# Side-chain changes in an antibody Fv against a But2 domain protein

The target was the ubiquitin 3 binding protein But2 C-terminal domain-containing protein from Sordariales.

Target sequence: MHLNTIPTLLLAALTTAPLTTAIPLNTRQPSSSNPTCTHIQPTPSPPRLDLINRPDLSTITTQTLTFNLPSSSSTGPCTLRAHFPPHWEVYDSRVEAGGAPLVVNVFDVDGSGSGGSGGSGALVGSVQFADADADANAAAERDRIVTVGSLACRESMSFRFELASDSIGEVGFVQGYDAGLGVEGGLEVVFGESC

Starting Fv, numbered sequentially along each chain: VH: EVQLVESGGGLVQPGGSLKLSCAASGFTFSDYGMNWVRQAPGKGLEWVARIRDKGYNYDTYYADSVKDRFTISRDDSKNTAYLQMNNLKTEDTAVYYCARKLLGPFGGSDYWGQGTLVTVSS VL: QTVVTQEPSLTVSPGGTVTLTCGSSTGAVAARQAANWVQQKPGQAPRGLIGSTDDRLSGTPARFSGSLLGGKAALTLSGVQPEDEAEYYCLLIHRFIWVFGGGTKLTVL

All structures and effects on binding described here were computed, not measured.

## The VH CDR2 and VL CDR3 loops

The first mutant combined VH Arg52 to Asn with VH Tyr56 to Leu. The arginine had hydrogen-bonded to target Tyr91 and Ser93, while the tyrosine had lain against target Arg54, Ser93, Arg94 and Val95 and hydrogen-bonded to Glu170. Predicted affinity was lower than for the starting design, which remained the running best. The complex could not be modelled reliably, so contacts offered no explanation, and neither change could be blamed alone.

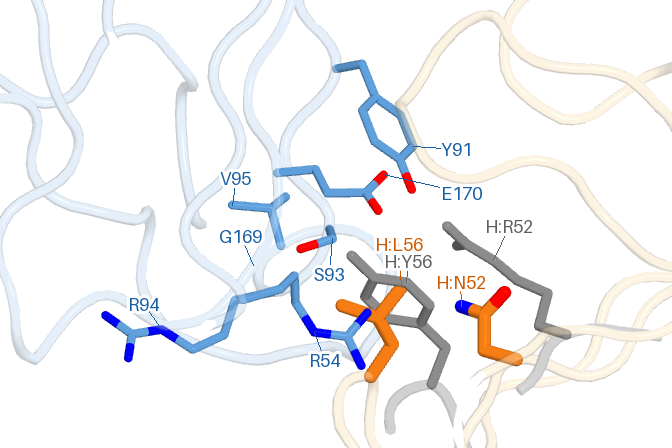
VH Arg52 to Asn and VH Tyr56 to Leu near target Arg54, Tyr91, Ser93 and Glu170, with old side chains gray, new ones orange and target residues blue. The close-ups each come from a single predicted structure, whose polar contacts are dashed; some don't hold up in repeat predictions, and the text doesn't count them.

VL His94, a hydrogen-bond partner of target Glu89, was changed to Tyr. This was predicted to be tolerated but brought no gain, and it was not kept. The Fv shifted, the tyrosine found no lasting partner, and VL Phe96 lost contact with target Tyr91. The histidine's hydrogen bond therefore seemed to contribute little.

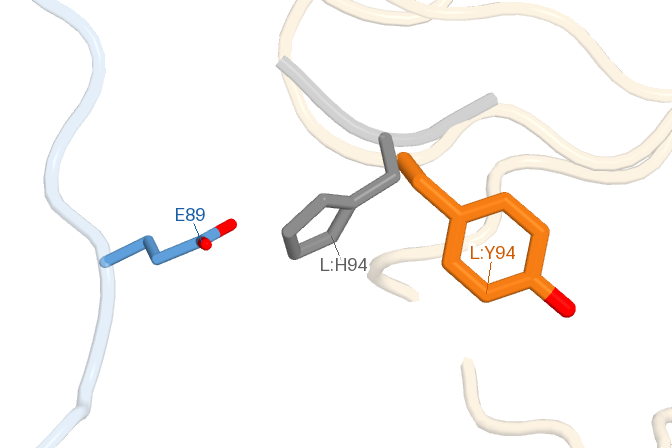
VL His94 to Tyr beside target Glu89.

## VH CDR3 and the target strands

VH Pro105 to Phe replaced a residue that had rested on target Asp50 and Tyr91. Predicted affinity increased greatly, and this mutant became the running best. In a shifted pose, the phenylalanine touched target Tyr91, Asp92, Ser93, Glu170, Val171 and Gly172, and its backbone hydrogen-bonded to Glu170. VH Phe106 also reached target Tyr91. The larger ring probably covered strand surface that proline could not, and unlike proline, phenylalanine has a backbone NH to donate. These gains apparently outweighed the loss of contacts between VH Arg52 and target Tyr91, VH Leu103 and target Glu170, and VL Asp54 and target Arg48.

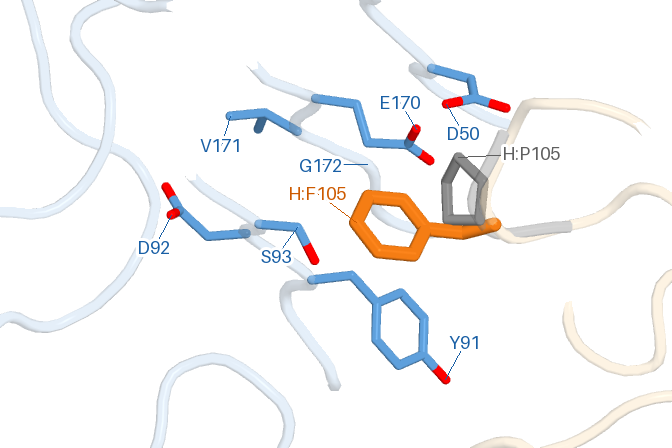
VH Pro105 to Phe among target Asp50, Tyr91 through Ser93, and Glu170 through Gly172.

## The tip of VH CDR2

In the new running best, VH Tyr56 lay against target Arg54, Ser93, Arg94 and Val95. When it was changed to His, computed binding went down sharply. No dependable arrangement of the complex emerged, although a smaller, more polar ring might be expected to cover this patch less well.

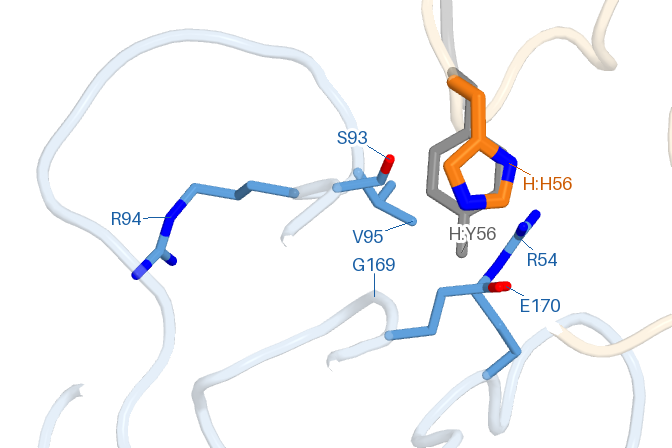
VH Tyr56 to His, laid onto the earlier design's pose, near target Arg54, Ser93, Arg94 and Val95.

VH Tyr56 to Trp put a larger ring at the same patch of target Arg54 and Ser93 through Val95. The modelled interface deteriorated severely. The Fv moved, and the tryptophan touched only target Ser93. Aromatic character was evidently not enough, which suggested that the site suited the particular shape of tyrosine and perhaps its hydroxyl.

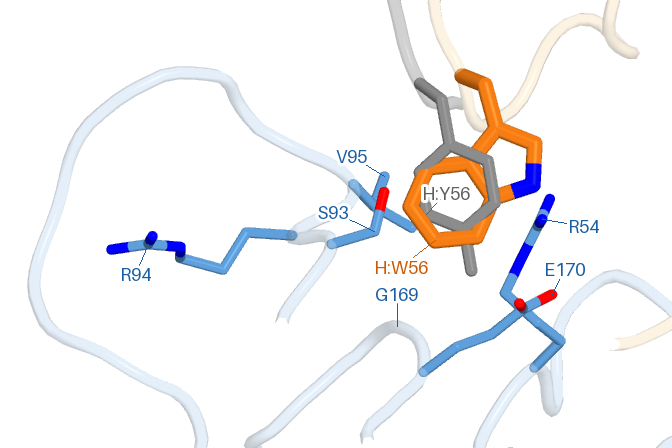
VH Tyr56 to Trp with target Arg54, Ser93, Val95 and Glu170.

The adjacent VH Gly55, whose backbone hydrogen-bonded to that of target Glu96, was changed to Phe. Predicted affinity was much lower. The ring met target Arg54, Ile168 and Gly169, but in the altered pose VH Tyr56 left target Val95 and VH Phe105 lost its backbone bond to target Glu170. Glycine may have allowed a close approach or a loop shape that a bulky residue could not.

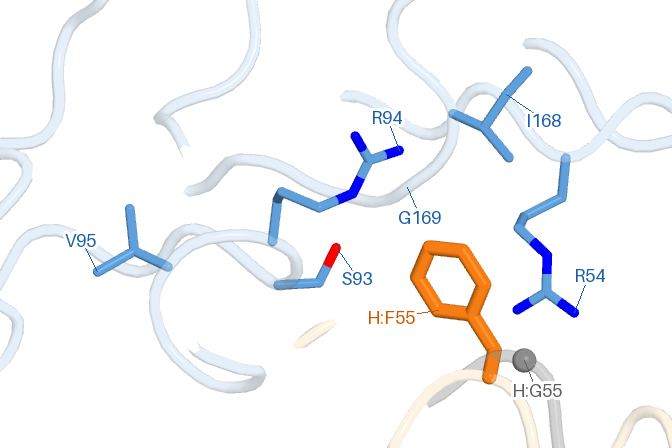
VH Gly55 to Phe near target Arg54, Val95, Ile168 and Gly169.

The next mutant paired VH Tyr56 to Asn with VL Ala31 to Arg. The tyrosine had covered target Arg54 and Ser93 through Val95, and the alanine had touched target Pro47. The pair was predicted to be highly damaging. The Fv could not be placed with confidence; loss of the tyrosine was a plausible cause given the earlier mutants, but the arginine might also have contributed.

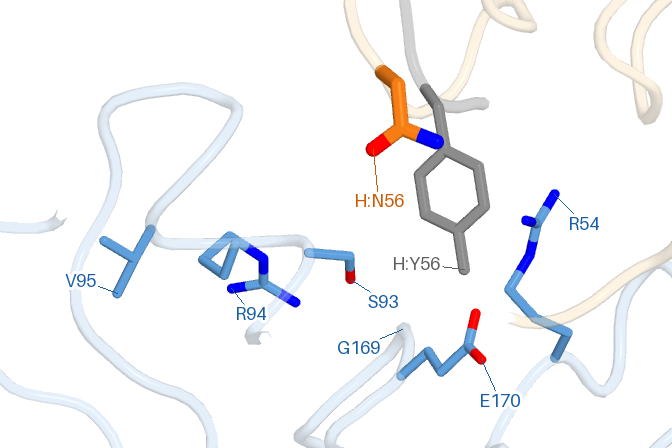
VH Tyr56 to Asn beside target Arg54, Ser93, Arg94 and Val95.

## The CDR1 loops

VH Asp31 to Ile altered a residue in contact with target Leu57. Predicted affinity decreased. The isoleucine still touched that leucine, and a shift in pose restored the salt bridge between VL Asp54 and target Arg48. These contacts did not explain the decline.

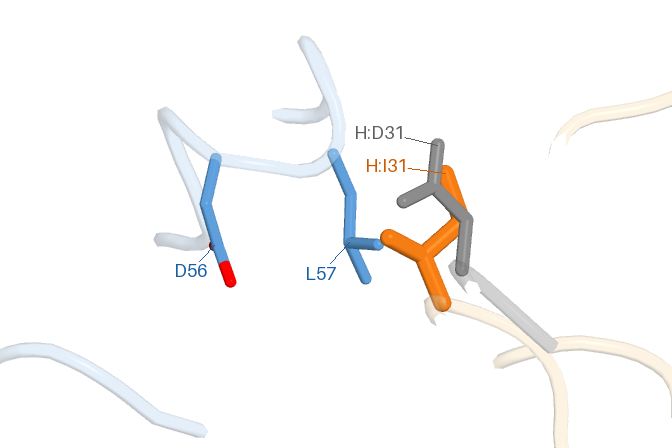
VH Asp31 to Ile near target Asp56 and Leu57, with the old binder laid onto the new pose.

VL Ala31, which sat against target Pro47, was changed to Trp. Computed binding stayed about level, and the running best was retained. The tryptophan reached only the same proline, while the Fv shifted and VL His94 lost its hydrogen bond to target Glu89. There appeared to be room for bulk here, but little reward for it.

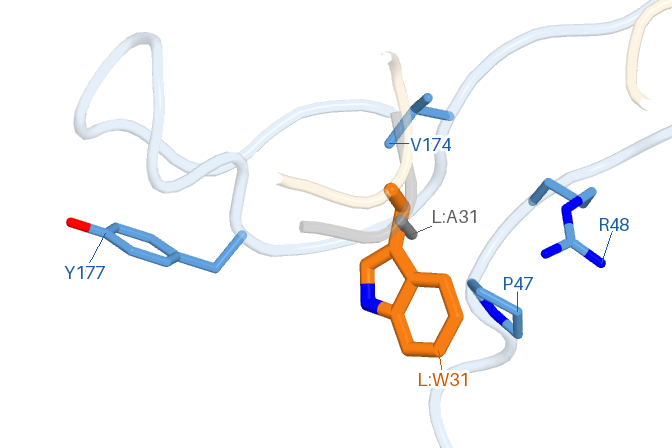
VL Ala31 to Trp with target Pro47, Arg48, Val174 and Tyr177.

## The surface around target Tyr91

VH Arg52 to Leu was combined with VL Arg95 to Gln. The VH arginine had hydrogen-bonded to target Ser93, and the VL arginine had formed a salt bridge with target Glu89. Computed binding went down steeply. Neither new residue held a steady contact, and in the shifted pose VH Tyr56 lost target Val95 while VH Phe105 lost target Asp92 and Val171. One or both arginines may have helped to hold these rings in position.

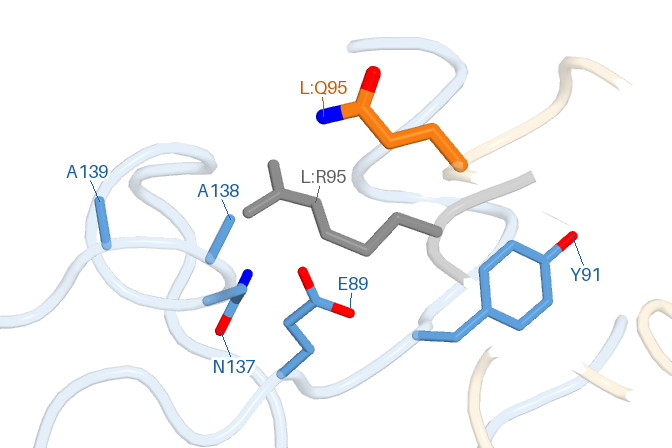
VL Arg95 to Gln near target Glu89, Tyr91 and Asn137 through Ala139.

Another mutant joined VH Tyr56 to Leu with VH Phe106 to Tyr. The original tyrosine had covered target Arg54 and Ser93 through Val95, and the phenylalanine had nestled among target Arg48, Asp50, Tyr91, Gly172 and Phe173. Predicted affinity was far lower. The leucine retained only target Arg54, and the new tyrosine only target Arg48. As the Fv moved, VL gained contacts with target Glu89 and Glu96, but VH Arg52 lost target Ser93 and VH Phe105 lost target Asp92 and Ser93. Poorer aromatic packing was the likely cause, though the share of each change was unresolved.

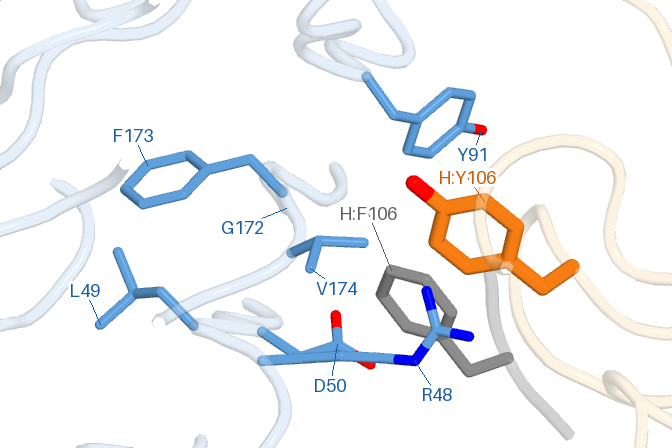
VH Phe106 to Tyr among target Arg48, Asp50, Tyr91, Gly172 and Phe173.

VH Phe106 to Pro, made alone, removed the ring from that site between target Arg48, Asp50, Tyr91, Gly172 and Phe173. The change was predicted to be severely damaging. No trustworthy pose was obtained, but proline would be expected both to cover less surface and to constrain the loop.

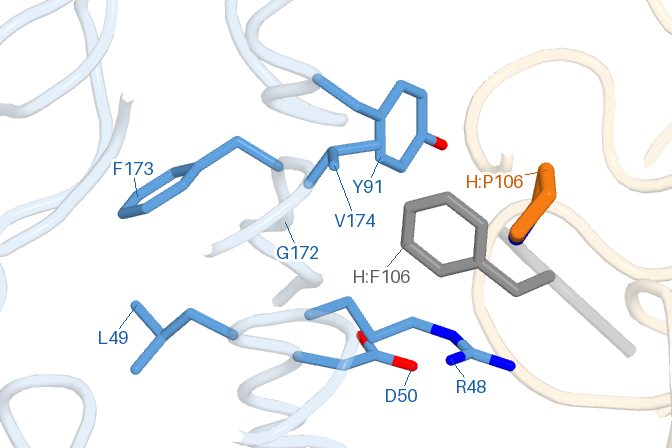
VH Phe106 to Pro with target Arg48, Asp50, Tyr91 and Gly172 through Val174.

## The VL side of the interface

VL Val29 to Ser and VL Arg32 to Ser were made together. The valine had lacked a stable target contact, whereas the arginine had leaned on target Val174 and formed a salt bridge with Asp178. The modelled interface improved greatly, and both changes joined VH Phe105 in the running best. VL Ser29 only grazed target His87 and Glu89, and VL Ser32 brushed target Val174. Elsewhere, VH Arg52 gained a salt bridge with target Glu170, and the backbones of VH Phe105 and Phe106 bonded to target Asp50, with the former giving up its backbone bond to target Glu170. The smaller side chains may have let the Fv settle into a better pose, but neither could be credited separately.

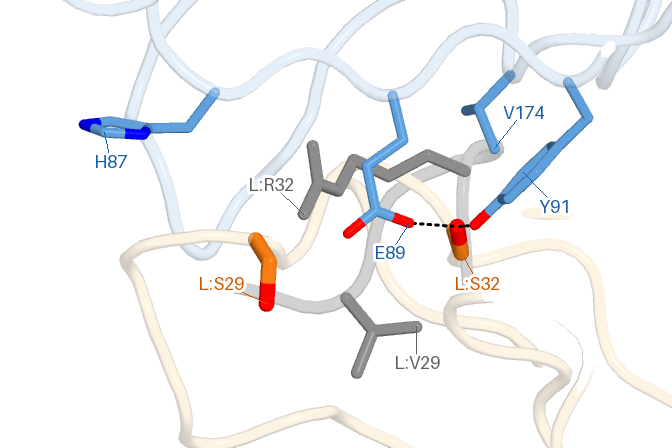
VL Val29 to Ser and VL Arg32 to Ser near target His87, Glu89, Tyr91 and Val174, with the old binder laid onto the new pose.

On this background, VL Ser32 to Gly was paired with VL His94 to Tyr. The serine had lightly touched target Val174, and the histidine had hydrogen-bonded to target Glu89. Predicted affinity was essentially unchanged, and neither change was kept. The glycine made no persistent contact, and the tyrosine skimmed target Glu89 and Tyr91. As with the earlier VL His94 mutant, the lost contacts seemed dispensable.

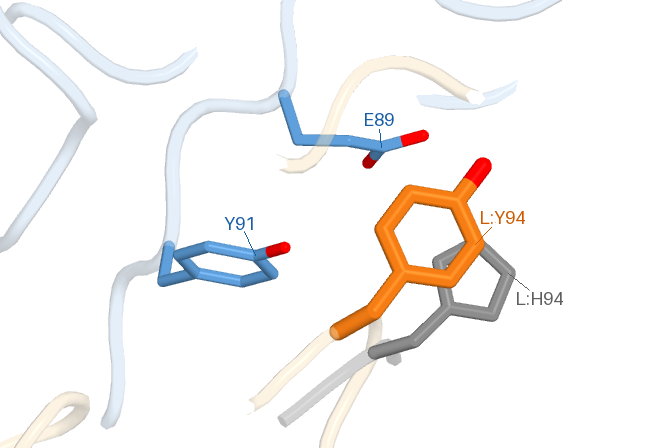
VL His94 to Tyr beside target Glu89 and Tyr91.

VH Arg52 to Leu was then combined with VL Ser52 to Arg. The VH arginine had bonded to target Ser93 and Glu170, and the VL serine had made a backbone hydrogen bond with target Arg48. Predicted affinity decreased, so the running best stood. The new VL arginine kept that backbone bond and added a salt bridge with target Asp50, while the leucine found no steady partner. In the shifted pose, VH Leu103 reached target Arg54 and VH Phe105 regained its backbone bond to target Glu170, but VH Phe105 and Phe106 lost their bonds to target Asp50, and VH Phe106 left target Gly172. Competition for that aspartate, loss of the VH arginine, or both could have been responsible.

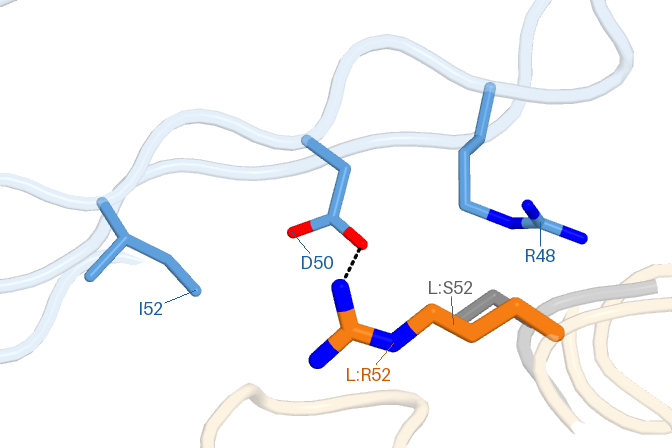
VL Ser52 to Arg near target Arg48, Asp50 and Ile52.

## The interface as a whole

The best design carried VH Pro105 to Phe, VL Val29 to Ser and VL Arg32 to Ser. Its interface was modelled with confidence, and its predicted affinity was far higher than that of the starting Fv.

Final Fv: VH: EVQLVESGGGLVQPGGSLKLSCAASGFTFSDYGMNWVRQAPGKGLEWVARIRDKGYNYDTYYADSVKDRFTISRDDSKNTAYLQMNNLKTEDTAVYYCARKLLGFFGGSDYWGQGTLVTVSS VL: QTVVTQEPSLTVSPGGTVTLTCGSSTGASAASQAANWVQQKPGQAPRGLIGSTDDRLSGTPARFSGSLLGGKAALTLSGVQPEDEAEYYCLLIHRFIWVFGGGTKLTVL

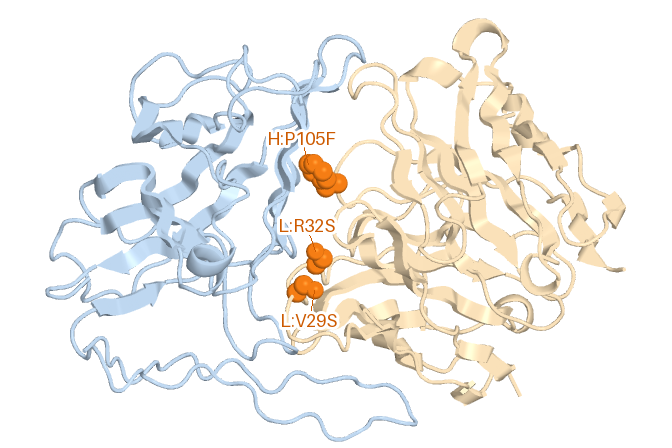
The whole final complex, with the target pale blue, the binder pale orange and side chains that differ from the start as orange spheres.

The predictions favored aromatic packing across the target strands: Phe at VH 105 and 106 around target Tyr91, and Tyr at VH 56 against target Arg54 and Ser93 through Val95, with Gly beside it at VH 55. Complementary charges surrounded these rings, with VH Arg52 facing target Glu170, VH Asp53 facing target Arg54, VL Asp54 and Asp55 facing target Arg48, and VL Arg95 facing target Glu89, although none was changed in isolation. Small residues were favored as a pair at VL 29 and 32, even at the cost of a salt bridge, while Trp at VL 31 and Tyr at VL 94 were merely tolerated.

The predictions disfavored Phe at VH 55, Ile at VH 31, and every mutant that replaced VH Arg52, Tyr56 or Phe106. New contacts elsewhere did not compensate in the models when the VH aromatic residues lost theirs.